Researcher: A lone phenylalanine sits among the leucines and methionines of this largely helical site, on a UBN2 domain-containing protein from flowering plants (Mesangiospermae).

The target sequence is: MFNGLNFSDWCEQIQFHLGVMGLDLSLRVEKLATITDTSNDDEKNIHDAWEKSNRLSLMFMRMSVANNIKFALPHTESAKKFMKFVGERSQTTDKSLAGTLMATLTTMKFDGM

The starting minibinder, 70 residues with two helices, is: SSSSSSEEEIEILRKLFRLLVKSQEKEQIEAVREHGGDDNADEIIEQIKITFQRTQDRFSKQIEKLAKDQ

Backbone model:
Amino acid sequence: MFNGLNFSDWCEQIQFHLGVMGLDLSLRVEKLATITDTSNDDEKNIHDAWEKSNRLSLMFMRMSVANNIKFALPHTESAKKFMKFVGERSQTTDKSLAGTLMATLTTMKFDGM
Amino acid sequence: SSSSSSEEEIEILRKLFRLLVKSQEKEQIEAVREHGGDDNADEIIEQIKITFQRTQDRFSKQIEKLAKDQ
């Protein structure tokens, strides 16, 4: 579960489990061009695999993030962008935590603690 | 967009969360064995197992809700 302080570990766990299930394509490559009537079978298969990876990866990640963090994230239909937004939130949480610790230490010093 | 594929995808999500939860449980148990004294390690490990079983149950319910929304 992502709690705002462990993005690298969370990201590694997500990518490991998706890779084991063969679902990490949408995290490794960008979305492919839209399928047309001239697309061959290989292009159609890769497109379908990418869309499946993107849909399932996004569901998996959304459910693995704490609700208070998930609610604060921008909406996206891209698993790669969702993972990016979680990382950006982790940096913001780290700054907020550091500021809270400084305020706490200053207050304890002032109060004689 | 086919609704027939959604049951397969729900089962894939169940497998992903089962693996994730078990991996996290193992990691916490190993941390207790490395850093805890032996006096309370077994009790702490049992509480970890109970907590992760509850987590697995919550994920299963959430996945079931997704299946109904499909």

Modeller: That phenylalanine is the target's F60. Every structure and binding effect here comes from prediction, not measurement. The starting design, our first baseline, has no reliable pose on the target.

Researcher: What happens with the binder changes E8->Q and L20->E in helix 1, plus Q62->T in helix 2?

Modeller: The old residues have no assignable contacts. This design is predicted to bind worse. It also lacks a reliable pose, so the structure offers no explanation.

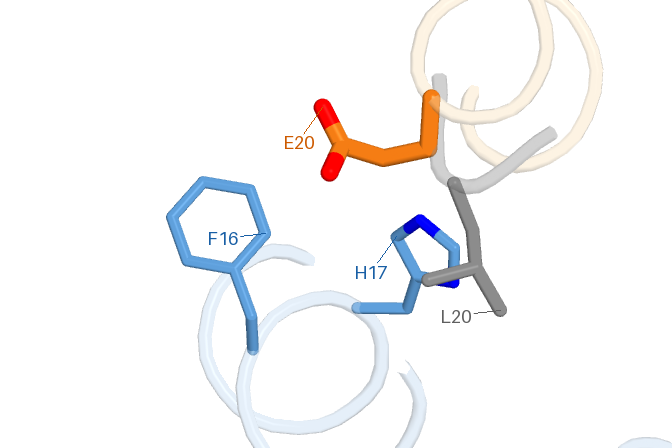
L20->E near target F16 and H17, with the old side chain gray, the new one orange and target residues blue. Only one of the repeated predictions is pictured each time, with dashes for its possible hydrogen bonds; the text counts only contacts that most of the models share.

Researcher: And E9->M and L20->G, with F59->Y in helix 2?

Modeller: Again there are no starting contacts to consult. The combination is predicted to be deleterious. Its placement stays uncertain, and no single change can be blamed.

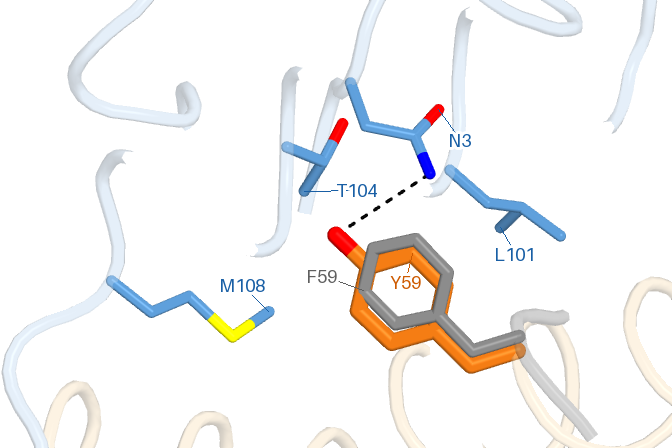
F59->Y with target N3, L101, T104 and M108.

Researcher: What about E9->A, F59->M and Q62->N?

Modeller: None of the original residues has a known partner. The design is predicted to bind worse, still without a dependable pose, so the starting sequence remains the baseline.

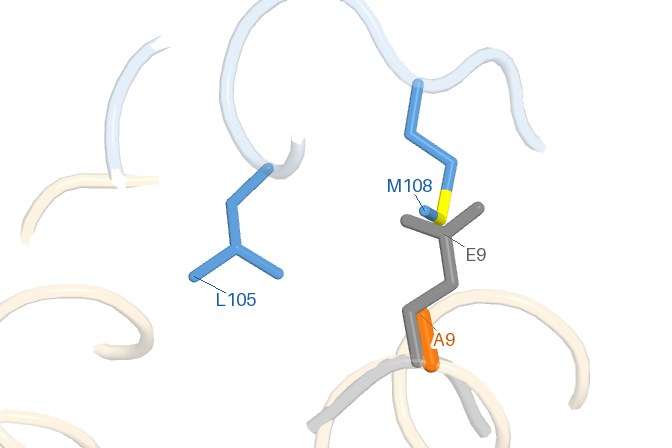
E9->A with target L105 and M108.

Researcher: Suppose F59->Y is made alone.

Modeller: F59 has no defined contacts, and the change adds only a hydroxyl. It is predicted to be strongly beneficial and becomes the baseline. A pose emerges, with Y59 against target M63. The more polar ring may suit a partly exposed position, though that contact hardly explains so large a gain.

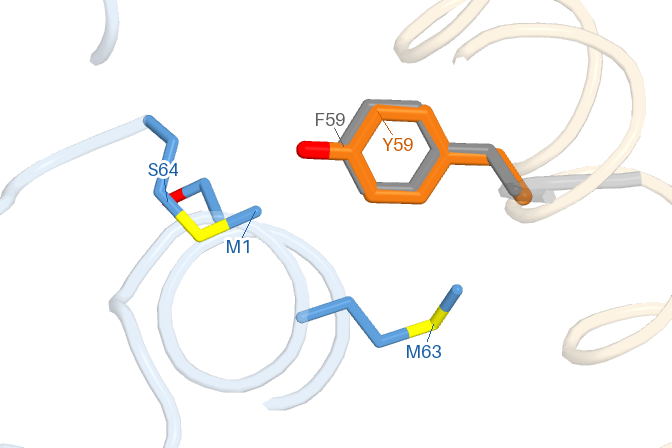
F59->Y with target M1, M63 and S64.

Researcher: Next come S5->R and E9->D in helix 1, and F52->K in helix 2.

Modeller: E9 forms a salt bridge with target R55 and rests on target L56, while S5 and F52 make no lasting contact. The design is predicted to bind better, and all three changes carry forward. D9 keeps both interactions, R5 lies against target R55 despite their like charges, and K52 stays off the interface. The shorter acid might hold the bridge more rigidly, but the contacts don't single out a cause.

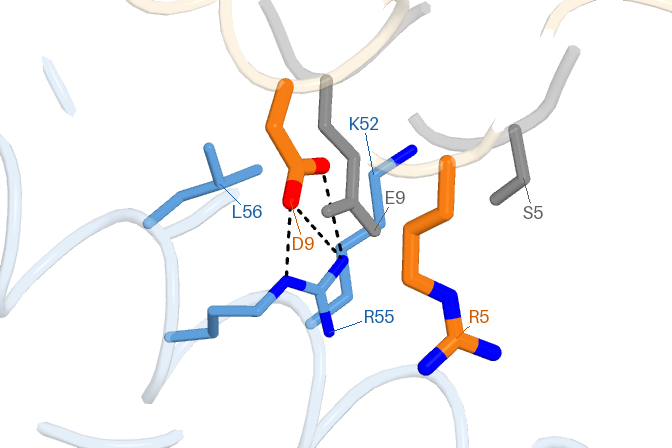
E9->D and S5->R with target K52, R55 and L56.

Researcher: How do K15->A, L19->Y and Y59->F fare?

Modeller: K15 leans on target M21, L19 grazes target H17 and M21, and Y59 now only brushes target M1, M63 and S64. This design is predicted to bind much worse, and loses its defined pose. That fits the earlier preference for tyrosine at 59, although the other changes may contribute.

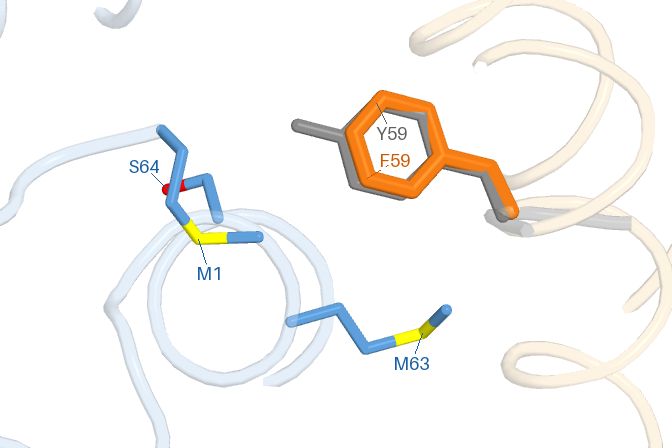
Y59->F with target M1, M63 and S64.

Researcher: What does Q28->E do by itself?

Modeller: Q28, in helix 1, has no steady partner on the target. The change is predicted to be neutral and is not kept. E28 finds no partner either, which probably explains why the added charge matters so little.

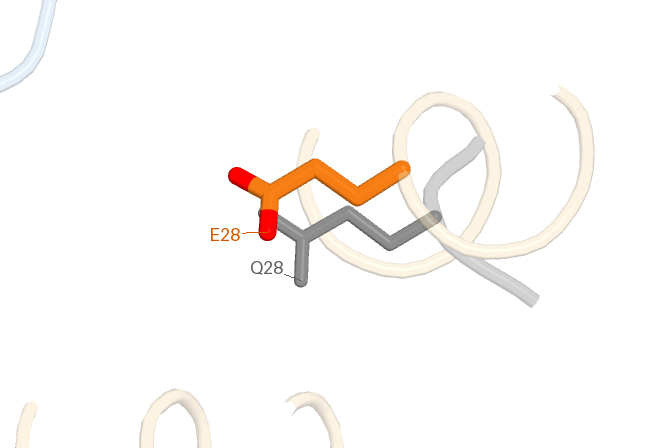
Q28->E, with no target residue near enough to draw.

Researcher: And F17->I, also in helix 1?

Modeller: F17 lies across target F60, M63 and S64. With isoleucine, the design is predicted to bind worse. I17 still reaches target F60 and M63 but misses S64, and binder Q24 loses its hydrogen bond to target Q13. A shorter, branched side chain probably covers this surface less well than a flat ring.

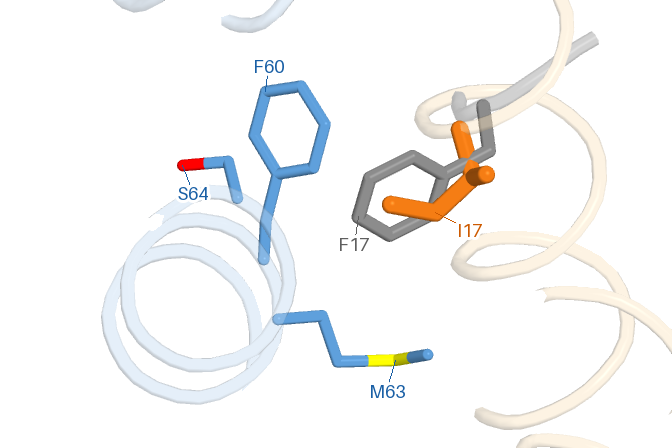
F17->I with target F60, M63 and S64.

Researcher: What about L16->R, F17->G and S23->G together?

Modeller: L16 nestles among target H17, L18, M21 and F60, F17 covers the adjoining patch, and S23 skims target H17. The set is predicted to be severely deleterious. No reliable pose survives, plausibly because a charge enters a greasy hollow, a ring disappears and two glycines loosen the helix.

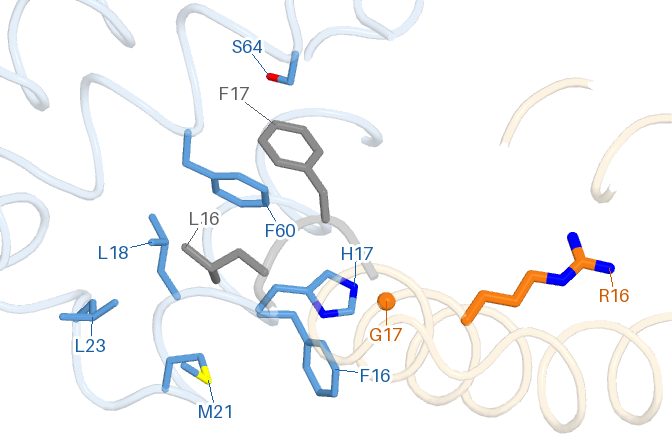
L16->R and F17->G with target H17, L18, M21, F60 and S64.

Researcher: Now take D9->E, L16->K and L20->W.

Modeller: Binder D9 pairs with target R55, L16 fills its hollow, and L20 contacts target Q13, H17 and F60. The design is predicted to bind far worse, with no settled placement. Glutamate has already made that salt bridge, so a buried lysine or an oversized tryptophan seems the likelier problem.

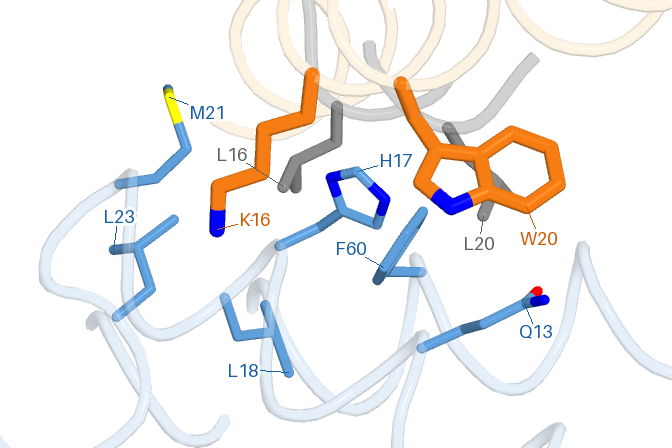
L20->W and L16->K with target Q13, H17, L18, M21 and F60.

Researcher: How about L16->M, L19->H and L20->Q?

Modeller: L16 and L20 both press on target H17 and F60, with L19 at the margin. These changes are predicted to be strongly deleterious, and the pose becomes uncertain. Methionine is still hydrophobic, so either leucine's shape matters at 16 or the more polar neighbours spoil the packing.

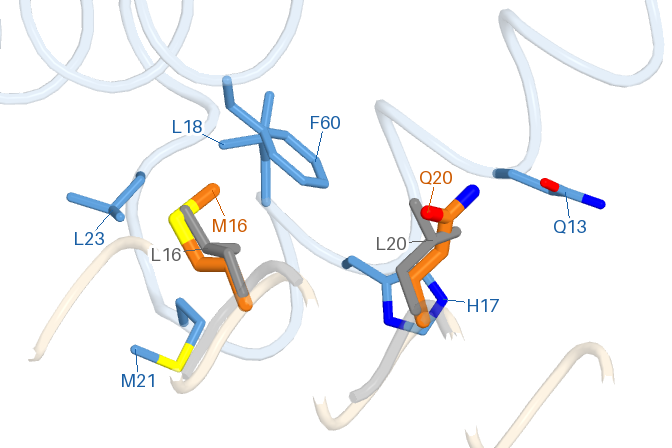
L16->M and L20->Q with target Q13, H17, L18, M21 and F60.

Researcher: And L13->F, L19->I and E27->V, all in helix 1?

Modeller: L13 sits on target M59 and F60. L19 makes only glancing contacts, as does E27 with target Q13. This design is predicted to bind much worse and has no trustworthy pose. The ring may crowd position 13, and two beta-branched residues may weaken the helix.

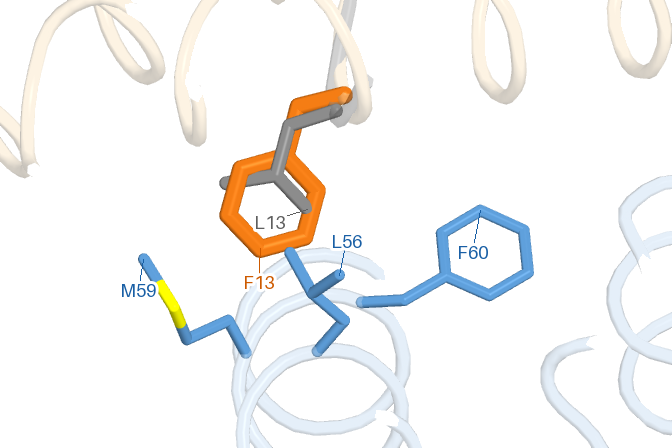
L13->F with target L56, M59 and F60.

Researcher: What follows from S23->T, with I44->L and D57->E in helix 2?

Modeller: S23 just reaches target H17, and the other two have no consistent contacts. The combination is predicted to be deleterious. T23 packs more fully on target H17, while L44 and E57 remain unengaged, so the contacts don't account for the loss.

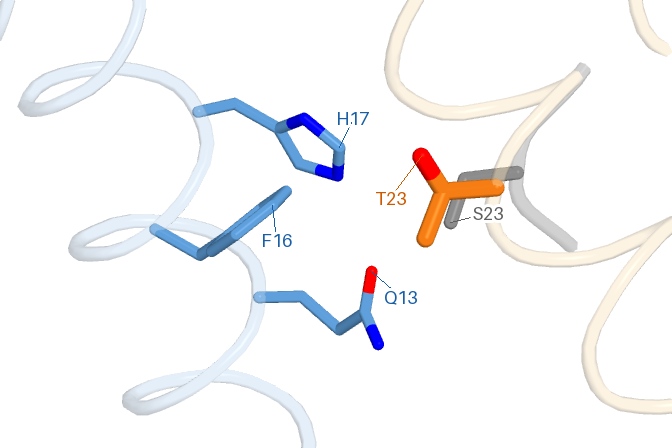
S23->T with target Q13, F16 and H17.

Researcher: Consider E27->R and Q28->E, plus N40->E in helix 2.

Modeller: E27 brushes target Q13, while Q28 and N40 have no steady partners. The design is predicted to bind better and becomes the baseline. R27 forms a salt bridge with target D9 and a hydrogen bond to target Q13. E28 rests on target L97 and L101, and E40 stays free. Binder A31 also gains contact with target L97 and A98, and binder H35 with target A98. Since Q28->E alone is neutral, the charge reversal beside target D9 is a plausible driver, but it is not isolated.

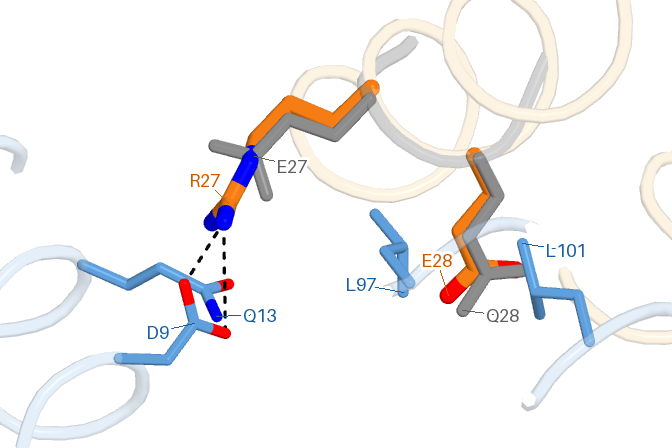
E27->R and Q28->E with target D9, Q13, L97 and L101.

Researcher: What about E43->Y, I44->V and I63->F in helix 2?

Modeller: In this baseline, E43 forms a salt bridge with target K109, I44 lies on target M102 and L105, and I63 meets target M63. The design is predicted to bind far worse, and its pose is no longer dependable. Losing the charge pair while resizing two packed side chains probably disrupts this helix's fit.

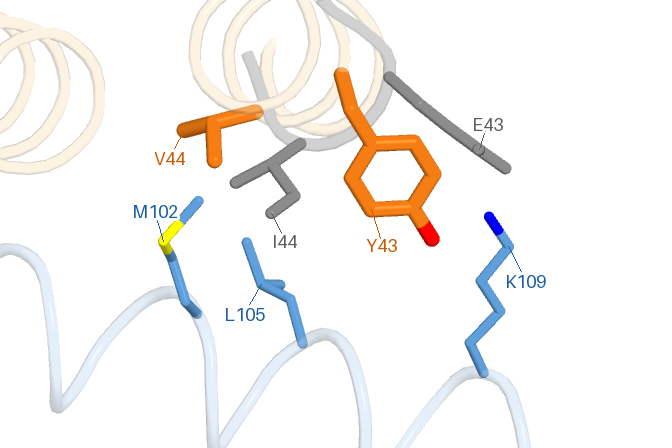
I44->V and E43->Y with target M102, L105 and K109.

Researcher: And V32->W and H35->G in helix 1, with G36->L in the loop?

Modeller: V32 grazes target A98, L101 and M102, H35 rests on target A98 and M102, and G36 skims target M102. The trio is predicted to be strongly deleterious. None of the replacements holds a contact. Binder E28 leaves target L97 and L101, and binder A31 leaves target L97, although binder Q62 gains target M63. Added bulk and a relocated glycine may reshape the turn and lift it off this patch.

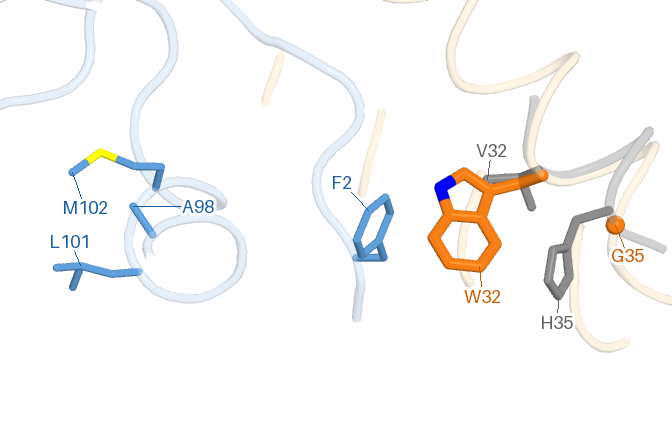
H35->G and V32->W with target F2, A98, L101 and M102.

Researcher: What happens with D9->E, I12->F and F17->L?

Modeller: Binder D9 bridges to target R55, D9 and I12 both touch target L56, and F17 spans target F60, M63 and S64. This design is predicted to bind much worse, without a reliable pose. Losing the ring at 17 echoes the isoleucine result, and a new ring at 12 may be too bulky.

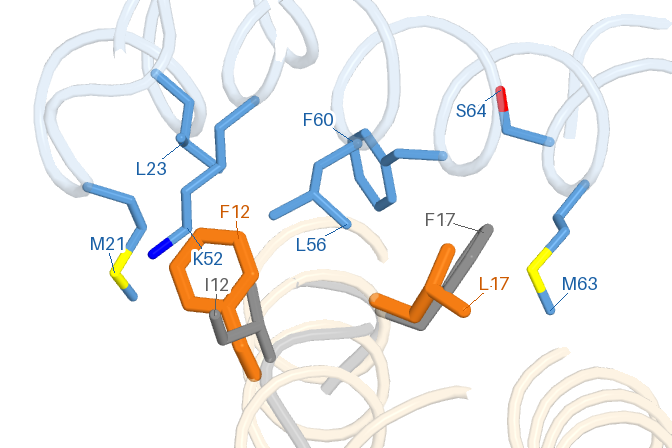
I12->F and F17->L with target L56, F60, M63 and S64.

Researcher: Which design comes out best overall?

Modeller: The one carrying S5->R, E9->D, E27->R, Q28->E, N40->E, F52->K and F59->Y. It is predicted to bind far better than the start, with a confidently modelled interface.

Its sequence is: SSSSRSEEDIEILRKLFRLLVKSQEKREIEAVREHGGDDEADEIIEQIKITKQRTQDRYSKQIEKLAKDQ

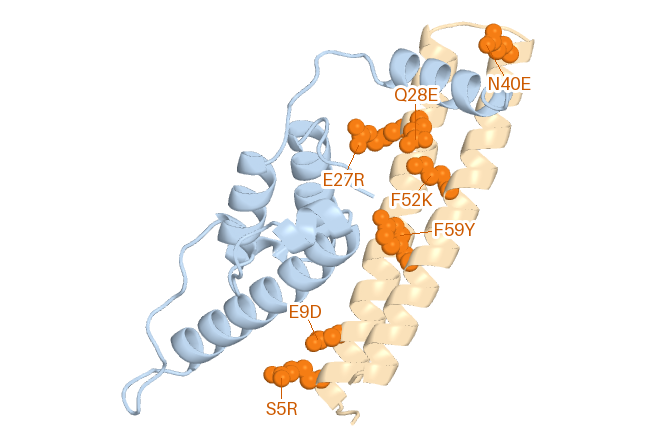
The whole final complex, with the target pale blue, the binder pale orange and side chains differing from the start as orange spheres.

Researcher: So what does this target want from a binder?

Modeller: The predictions favor a hydrophobic helix face around target F60, with binder leucines at 13, 16 and 20, phenylalanine at 17, and I12 against target L56. Around that core they favor complementary charges: binder E8 with target K52, D9 with target R55, R27 with target D9, and E43 with target K109. Binder E28, A31, H35, I44, Q47 and I48 cover a second patch, running from target L97 to L105. Tyrosine is preferred to phenylalanine at binder position 59, despite its sparse contacts.

They disfavor charged, polar or bulkier residues in the core, glycine replacing helical contact residues, and large side chains at the turn. Those warnings come from combined changes, so the clearest single-position preferences are the aromatic ring at 17 and the tyrosine at 59.